The target is a bacterial DUF503 domain-containing protein.

Target sequence: MRLLVAGIRAELRITGAQSLKEKRHVVKSVISALASRDGIGVSEIDHQNLWQRSTLGVAVVASHPQRLEQLVNEVDALLHSRQALDLLSFEILYLDDDQ

Starting nanobody, numbered sequentially along the chain: QVQLQESGGGLVMTGGSLRLSCAVSGRTKNVNLYAWFRQAPGKEREFVSGMIGFNGRTYSADSVKDRFTISRDKTKNTVYLQMNSLKPEDTAVYYCAAAKIVIYDGISLPSNYDYWGQGTQVTVSS

The two are predicted to dock like this:
Amino acid sequence: MRLLVAGIRAELRITGAQSLKEKRHVVKSVISALASRDGIGVSEIDHQNLWQRSTLGVAVVASHPQRLEQLVNEVDALLHSRQALDLLSFEILYLDDDQ
Amino acid sequence: QVQLQESGGGLVMTGGSLRLSCAVSGRTKNVNLYAWFRQAPGKEREFVSGMIGFNGRTYSADSVKDRFTISRDKTKNTVYLQMNSLKPEDTAVYYCAAAKIVIYDGISLPSNYDYWGQGTQVTVSS
Repeated sequence: MRLLVAGIRAELRITGAQSLKEKRHVVKSVISALASRDGIGVSEIDHQNLWQRSTLGVAVVASHPQRLEQLVNEVDALLHSRQALDLLSFEILYLDDDQ
Repeated sequence: QVQLQESGGGLVMTGGSLRLSCAVSGRTKNVNLYAWFRQAPGKEREFVSGMIGFNGRTYSADSVKDRFTISRDKTKNTVYLQMNSLKPEDTAVYYCAAAKIVIYDGISLPSNYDYWGQGTQVTVSS
């Protein structure tokens, strides 16, 4: 039995936001969409008070390597699909058992 | 740390083909972007082709996108550059590079890559 976890740091630009309220609405919508998927946890981890930027931290958990990779791809695809934001950068850190 | 070692360079005739290999070793699980760059004498290092590790999506410079293909064998942890229809202007030292962070609007920028190989010479003769 394996615990497979990937941590994702995604840097976003919120396009067209003209207030912090508009930015937060966009970010909450994205977080809700990601969090609706089994095996995905998400939070804004930086730039909470900037109306054109957001950093999302995403945790992906699975019991099989193929499922973990699928979930990572779904996070990337969802973030790319949102017209209200640009995905600027994407970093994945895999958390393995050293034993 | 990540180590990259290129091989497969050499002399080839115009119109010929060559496949470059890049062996990737060390702490590779956090590498998310692989790329090939090249540098001809007197010119800046230029982007050739890149691949995102987690989904296989590829990017290529316009000058090579119909002729060169990047690929990866995950079991051997090796990145390849298949070069077809070679021209004298493809003569250069070819470098393998890798990055931890994918910066989507900067995939072609050498400064966004964390690890580099030593380079392998490709010479295309008439």

All structures and binding effects here are model predictions, and experiments might show something different.

The first mutant carries D105F in the binder's CDR3, where Asp105 has no steady contact with the target. It ranks far lower than the starting design, and no reliable pose emerges. Since the aspartate holds nothing at the interface, lost contacts do not explain the result.

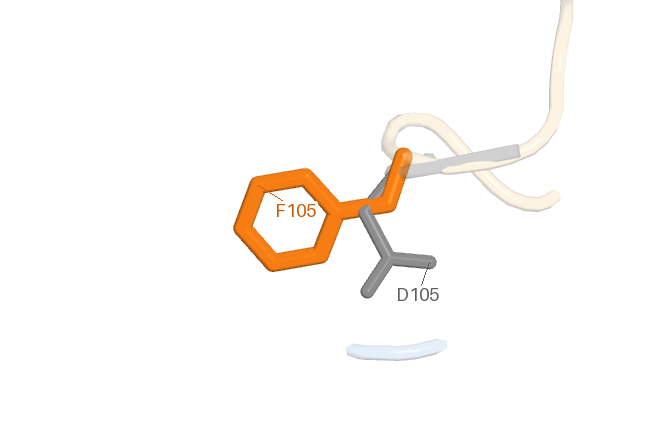
D105F on the earlier design's pose, with the old side chain gray, the new one orange, and no target residue (blue in these close-ups) near enough to draw. These views use one predicted model apiece and draw its polar contacts as dashes; only those that persist from model to model count as bonds in the text.

The next mutant combines F54N, N55T, K100H and V102W. In CDR2, Phe54 packs against the target's Val72, Asp76, Phe90 and Ile92, while Asn55 grazes Asn73 and Asp76. In CDR3, Lys100 brushes Phe90 and Glu91, and Val102 forms a backbone hydrogen bond with Phe90. The set is predicted to destabilize the complex severely, leaving the pose uncertain. Losing the phenyl ring between the target's helix and strand is a plausible cause, though no replacement is isolated.

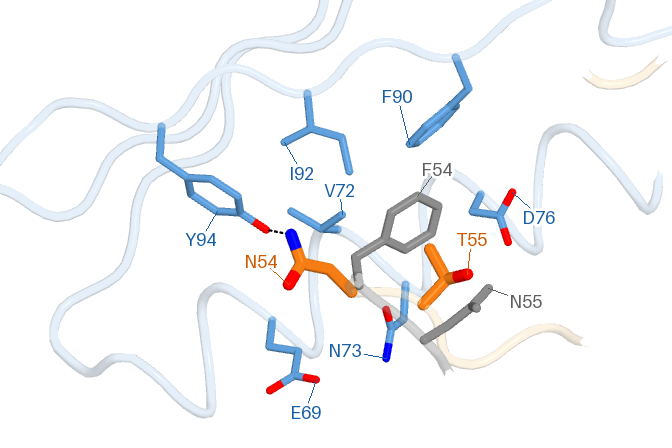
F54N and N55T, with target residues including Val72, Asn73, Asp76, Phe90 and Ile92.

K29H replaces a CDR1 lysine that lightly touches the target's Tyr94 and Asp96. The ranking is essentially unchanged, and the starting design is retained. His29 only brushes Tyr94, and the binder's Asn30 loses its hydrogen bond to that residue's backbone, suggesting that this bond contributes little.

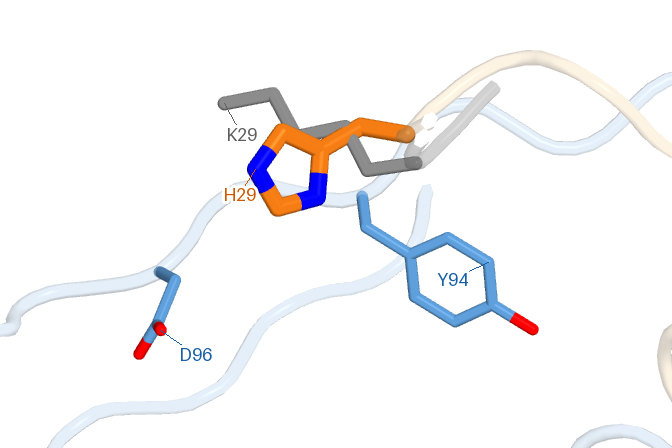
K29H beside the target's Tyr94 and Asp96.

N55T, I101L, V102I and Y104F are made together. Asn55 lies at the edge of the target's helix, Ile101 packs on Glu91, and Val102 pairs with the Phe90 backbone. The binder's Tyr104 hydrogen-bonds to Asp76, rests against His80, Leu87, Ser89 and Phe90, and pairs its backbone with Leu88. This mutant ranks far lower and has no dependable pose. Phenylalanine lacks the hydroxyl that can bond to Asp76, but the reshaped aliphatic side chains could also be responsible.

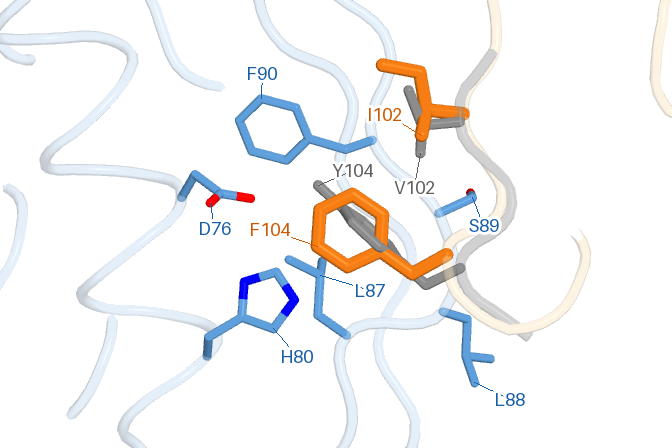
Y104F and V102I on the earlier pose, near the target's Asp76, His80 and Leu87 through Phe90.

Another mutant brings together K29R, I101P, I103V and Y104D. Lys29 skims the target's Tyr94 and Asp96, Ile101 rests on Glu91, Ile103 grazes Leu88 and Ser89, and Tyr104 bridges helix and strand. Strong destabilization is predicted, with no clear binding geometry. Proline may distort the loop where it follows the target's strand, and aspartate at 104 would bring a negative charge close to Asp76.

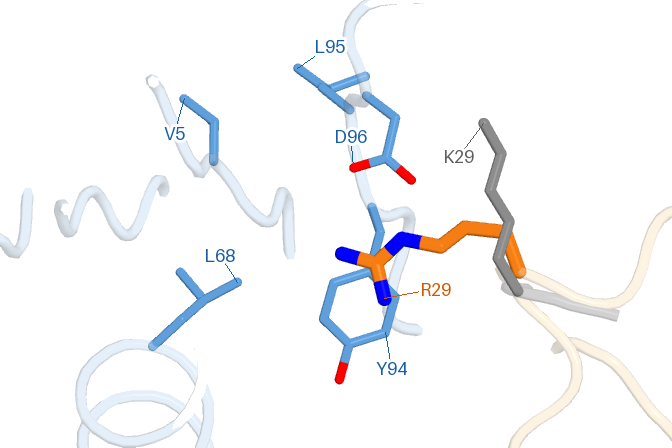
K29R on the earlier pose, with target residues including Tyr94, Leu95 and Asp96.

N32D, F54G, I101R and Y104V alter all three binder loops. Asn32 packs on the target's Ile92 and hydrogen-bonds to its backbone, Ile101 contacts Glu91, and Phe54 and Tyr104 both lie against Asp76 and Phe90. The mutant ranks far below the starting design and cannot be placed with confidence. Removing both aromatic rings probably sacrifices much of the buried surface, although the new charges may contribute.

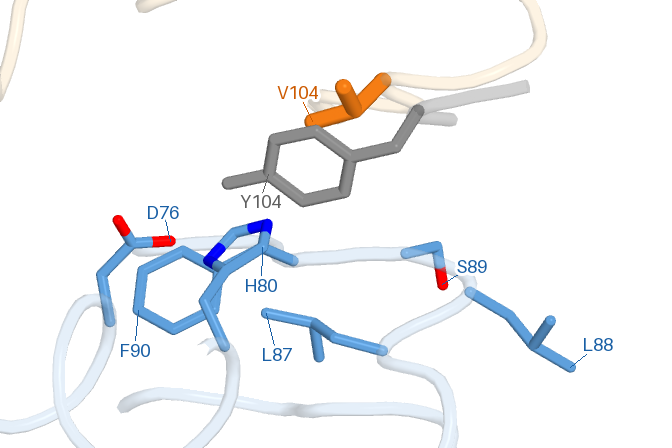
Y104V on the earlier pose, facing the target's Asp76, His80 and Leu87 through Phe90.

In CDR1, N30L replaces an asparagine that packs on the target's Leu93 and hydrogen-bonds to the Tyr94 backbone. It ranks higher and becomes the best design so far. Leu30 makes no steady target contact, but neighboring Lys29 now packs on Tyr94. The benefit may therefore be indirect, arising from how the loop settles against the strand.

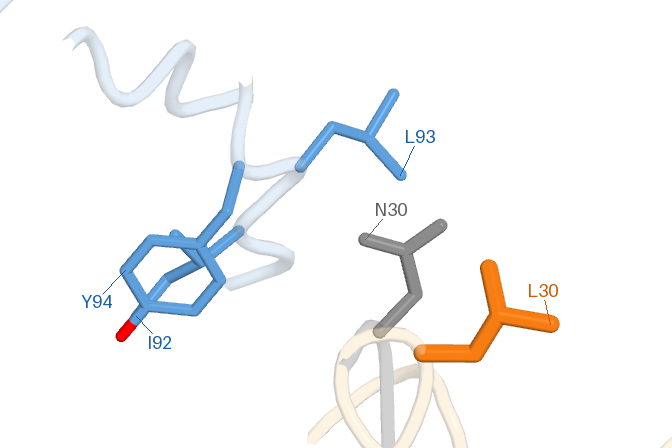
N30L near the target's Ile92, Leu93 and Tyr94.

On this Leu30 background, I103M changes a residue that only grazes the target's Leu88 and Ser89. Predicted stability stays about the same, so the replacement is not adopted here. The flexible methionine packs on Ser89, but contact with so small and polar a residue apparently adds little.

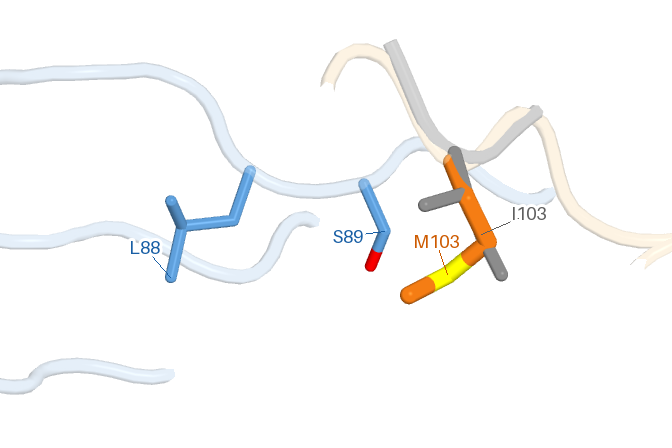
I103M alongside the target's Leu88 and Ser89.

V102T modifies the binder residue whose backbone hydrogen-bonds to the target's Phe90. The mutant ranks lower than the best design so far. Thr102 keeps the bond, and Phe54 even gains packing on Asn73, so the contacts do not account for the decline. Threonine resembles valine in shape, and its hydroxyl may be costly to shield from water here.

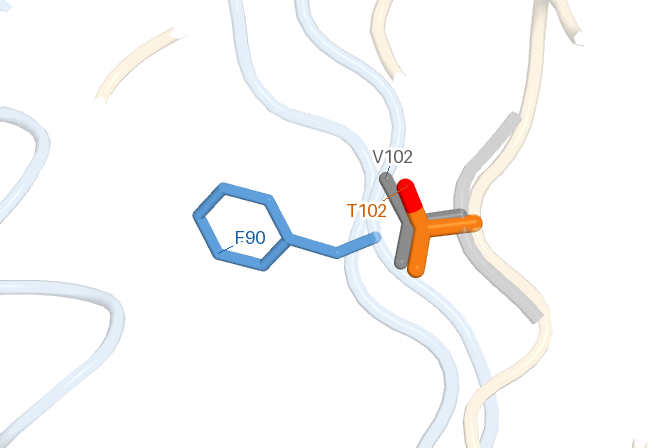
V102T next to the target's Phe90.

With N32L, the binder exchanges the asparagine that packs on the target's Ile92 and bonds to its backbone. A large loss of stability is predicted, and the pose becomes unreliable. Leucine is similar in size but has no hydrogen-bonding group in its side chain, which suggests that this stretch of target backbone needs a polar partner.

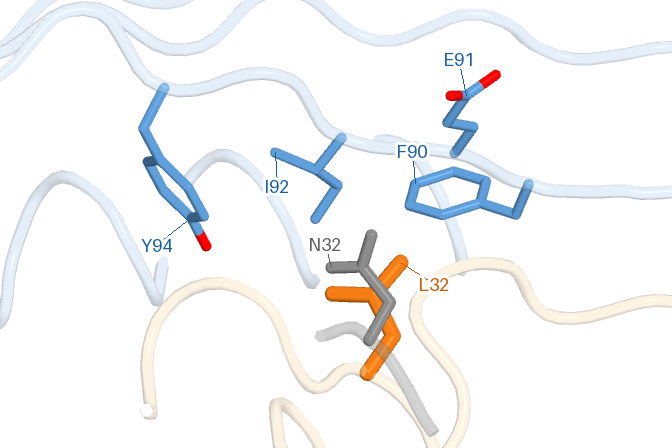
N32L with the target's Phe90, Glu91, Ile92 and Tyr94.

N32L is then combined with F54L, N55R and Y104S. In the best design so far, Asn32 bonds to the target's Ile92, Asn55 and Tyr104 bond to Asp76, and Phe54 spans Val72, Asp76, Phe90 and Ile92. The combination ranks far lower, without a convincing pose. N32L is enough to do this alone, so little can be inferred about its companions.

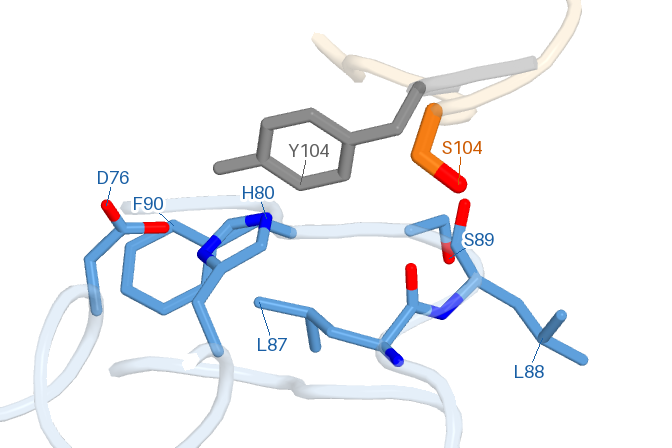
Y104S on the earlier pose, with the target's Asp76, His80 and Leu87 through Phe90.

The next mutant carries N32H, I101V, I103M and D105F. Asn32 bonds to the target's Ile92 backbone, Ile101 packs on Glu91, Ile103 skims Leu88 and Ser89, and Asp105 has no steady partner. Together they are predicted to stabilize the complex greatly, and all four join Leu30 in the best design so far.

His32 keeps the bond to Ile92 and packs on both Ile92 and Tyr94, as suits a ring that is also polar. Val101 stays on Glu91, Met103 takes up the Ser89 contact that Tyr104 loses, and Phe105 packs on Asp86 and Leu88. In CDR2, Phe54 extends to Glu69 and Asn73, and Asn55 bonds to Asn73. Broader coverage of strand and helix probably helps, but no single replacement can be credited. I103M alone is neutral, and D105F ranks far lower on the starting design, so context evidently matters.

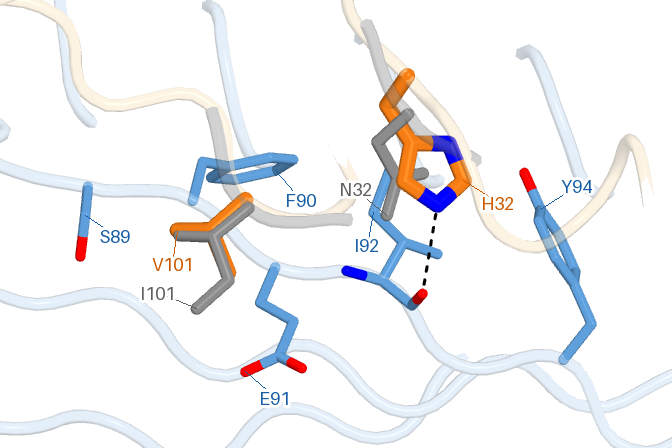
N32H and I101V along the target's Ser89 through Ile92 and Tyr94.

From this design, V101S replaces the valine packed on the target's Glu91. The mutant ranks far lower. Ser101 makes only glancing contact with Phe90 and Glu91, probably because it is too small and polar to cover the glutamate's methylene groups as valine and isoleucine can.

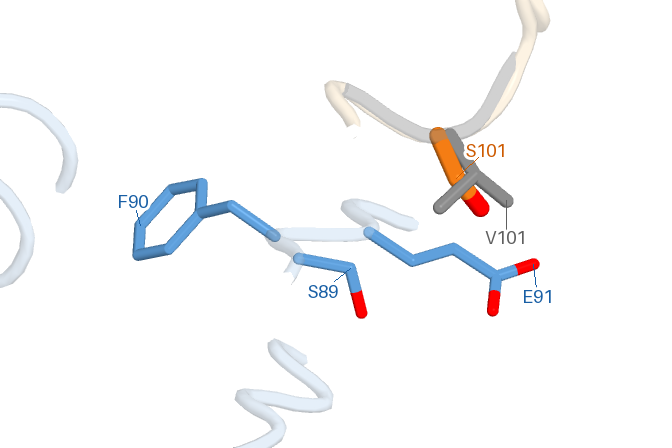
V101S near the target's Ser89, Phe90 and Glu91.

H32I, F54Y, V101D and V102Y form another mutant. His32 engages the target's Ile92 and Tyr94, Phe54 sits between the helix and Phe90 and Ile92, Val101 rests on Glu91, and Val102 pairs with Phe90. The predicted complex is far less stable, and its geometry is unresolved. Isoleucine cannot supply a side-chain hydrogen bond, aspartate may repel Glu91, and either tyrosine could crowd the interface, but these effects cannot be separated.

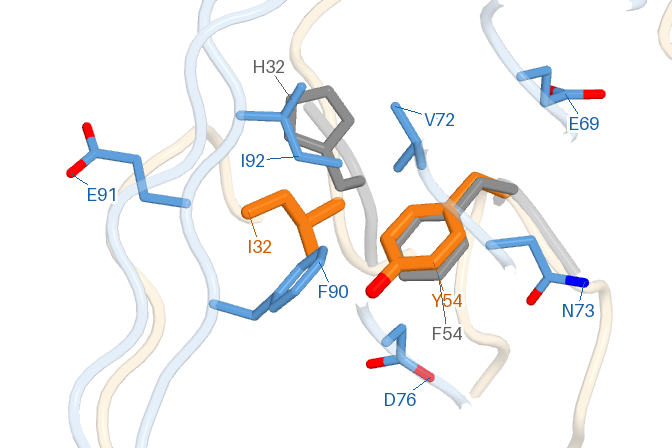
F54Y and H32I on the earlier pose, with target residues including Glu69, Val72, Asp76, Phe90 and Ile92.

Y104I replaces the tyrosine that bonds to the target's Asp76, packs on His80, Leu87 and Phe90, and pairs with the Leu88 backbone. It ranks far below the best design so far, with no trustworthy pose. Isoleucine has neither the flat ring nor the distant hydroxyl, so hydrophobicity alone seems insufficient here.

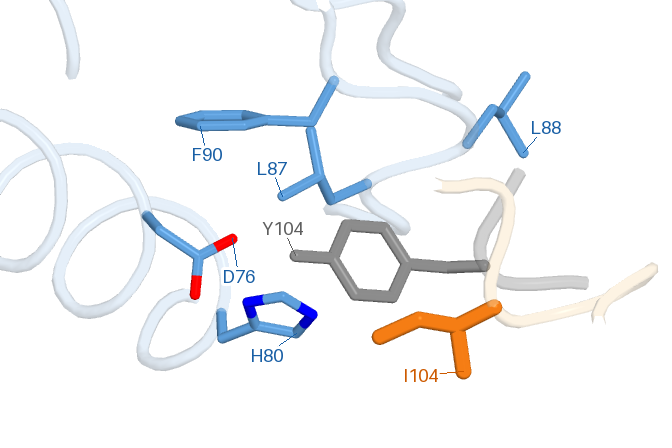
Y104I on the earlier pose, among the target's Asp76, His80, Leu87, Leu88 and Phe90.

V101F exchanges the valine lying against the target's Glu91 for an aromatic residue. This is predicted to destabilize the complex sharply, and no well-defined pose remains. A phenyl ring may be too bulky to let CDR3 lie close to the strand.

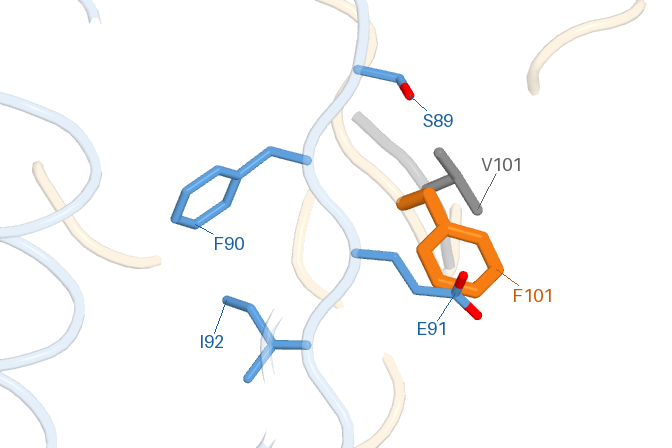
V101F on the earlier pose, beside the target's Ser89 through Ile92.

The best design overall carries N30L, N32H, I101V, I103M and D105F. It ranks far higher than the start and has a confidently predicted interface.

Final sequence: QVQLQESGGGLVMTGGSLRLSCAVSGRTKLVHLYAWFRQAPGKEREFVSGMIGFNGRTYSADSVKDRFTISRDKTKNTVYLQMNSLKPEDTAVYYCAAAKVVMYFGISLPSNYDYWGQGTQVTVSS

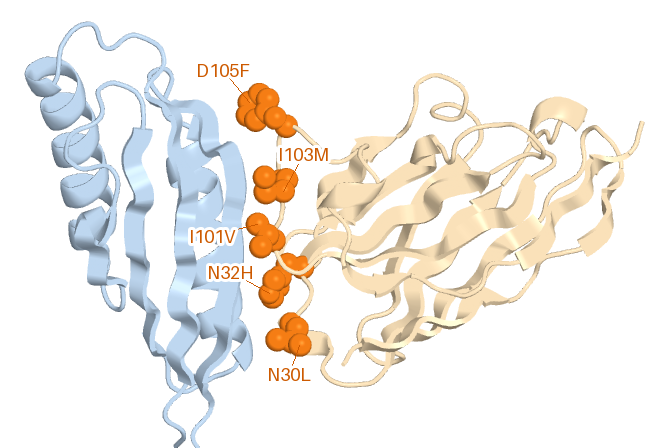
The final complex, with the target pale blue, the binder pale orange and the changed side chains as orange spheres.

The predictions favor a binder that follows the target's strand from Asp86 to Asp96 while gripping the adjacent helix. Binder residues 102 and 104 pair through their backbones with Phe90 and Leu88. Tyrosine at 104 supplies both a ring and a hydrogen bond to Asp76, and phenylalanine at 54 packs between helix and strand, although it is never replaced alone. Position 32 favors a polar partner for the Ile92 backbone, such as histidine or asparagine. Position 101 suits a modest branched aliphatic side chain, and 102 prefers valine to threonine.

Around this core, the binder's Lys29 and framework Lys74 form modelled salt bridges with Asp96 and Glu69, and Asn55 bonds to Asn73. Leucine is favored over asparagine at 30, position 103 accepts isoleucine or methionine, and phenylalanine at 105 is supported only alongside the other retained replacements. The predictions argue against a purely hydrophobic residue at 32, a tiny polar or bulky aromatic one at 101, and giving up the tyrosine at 104.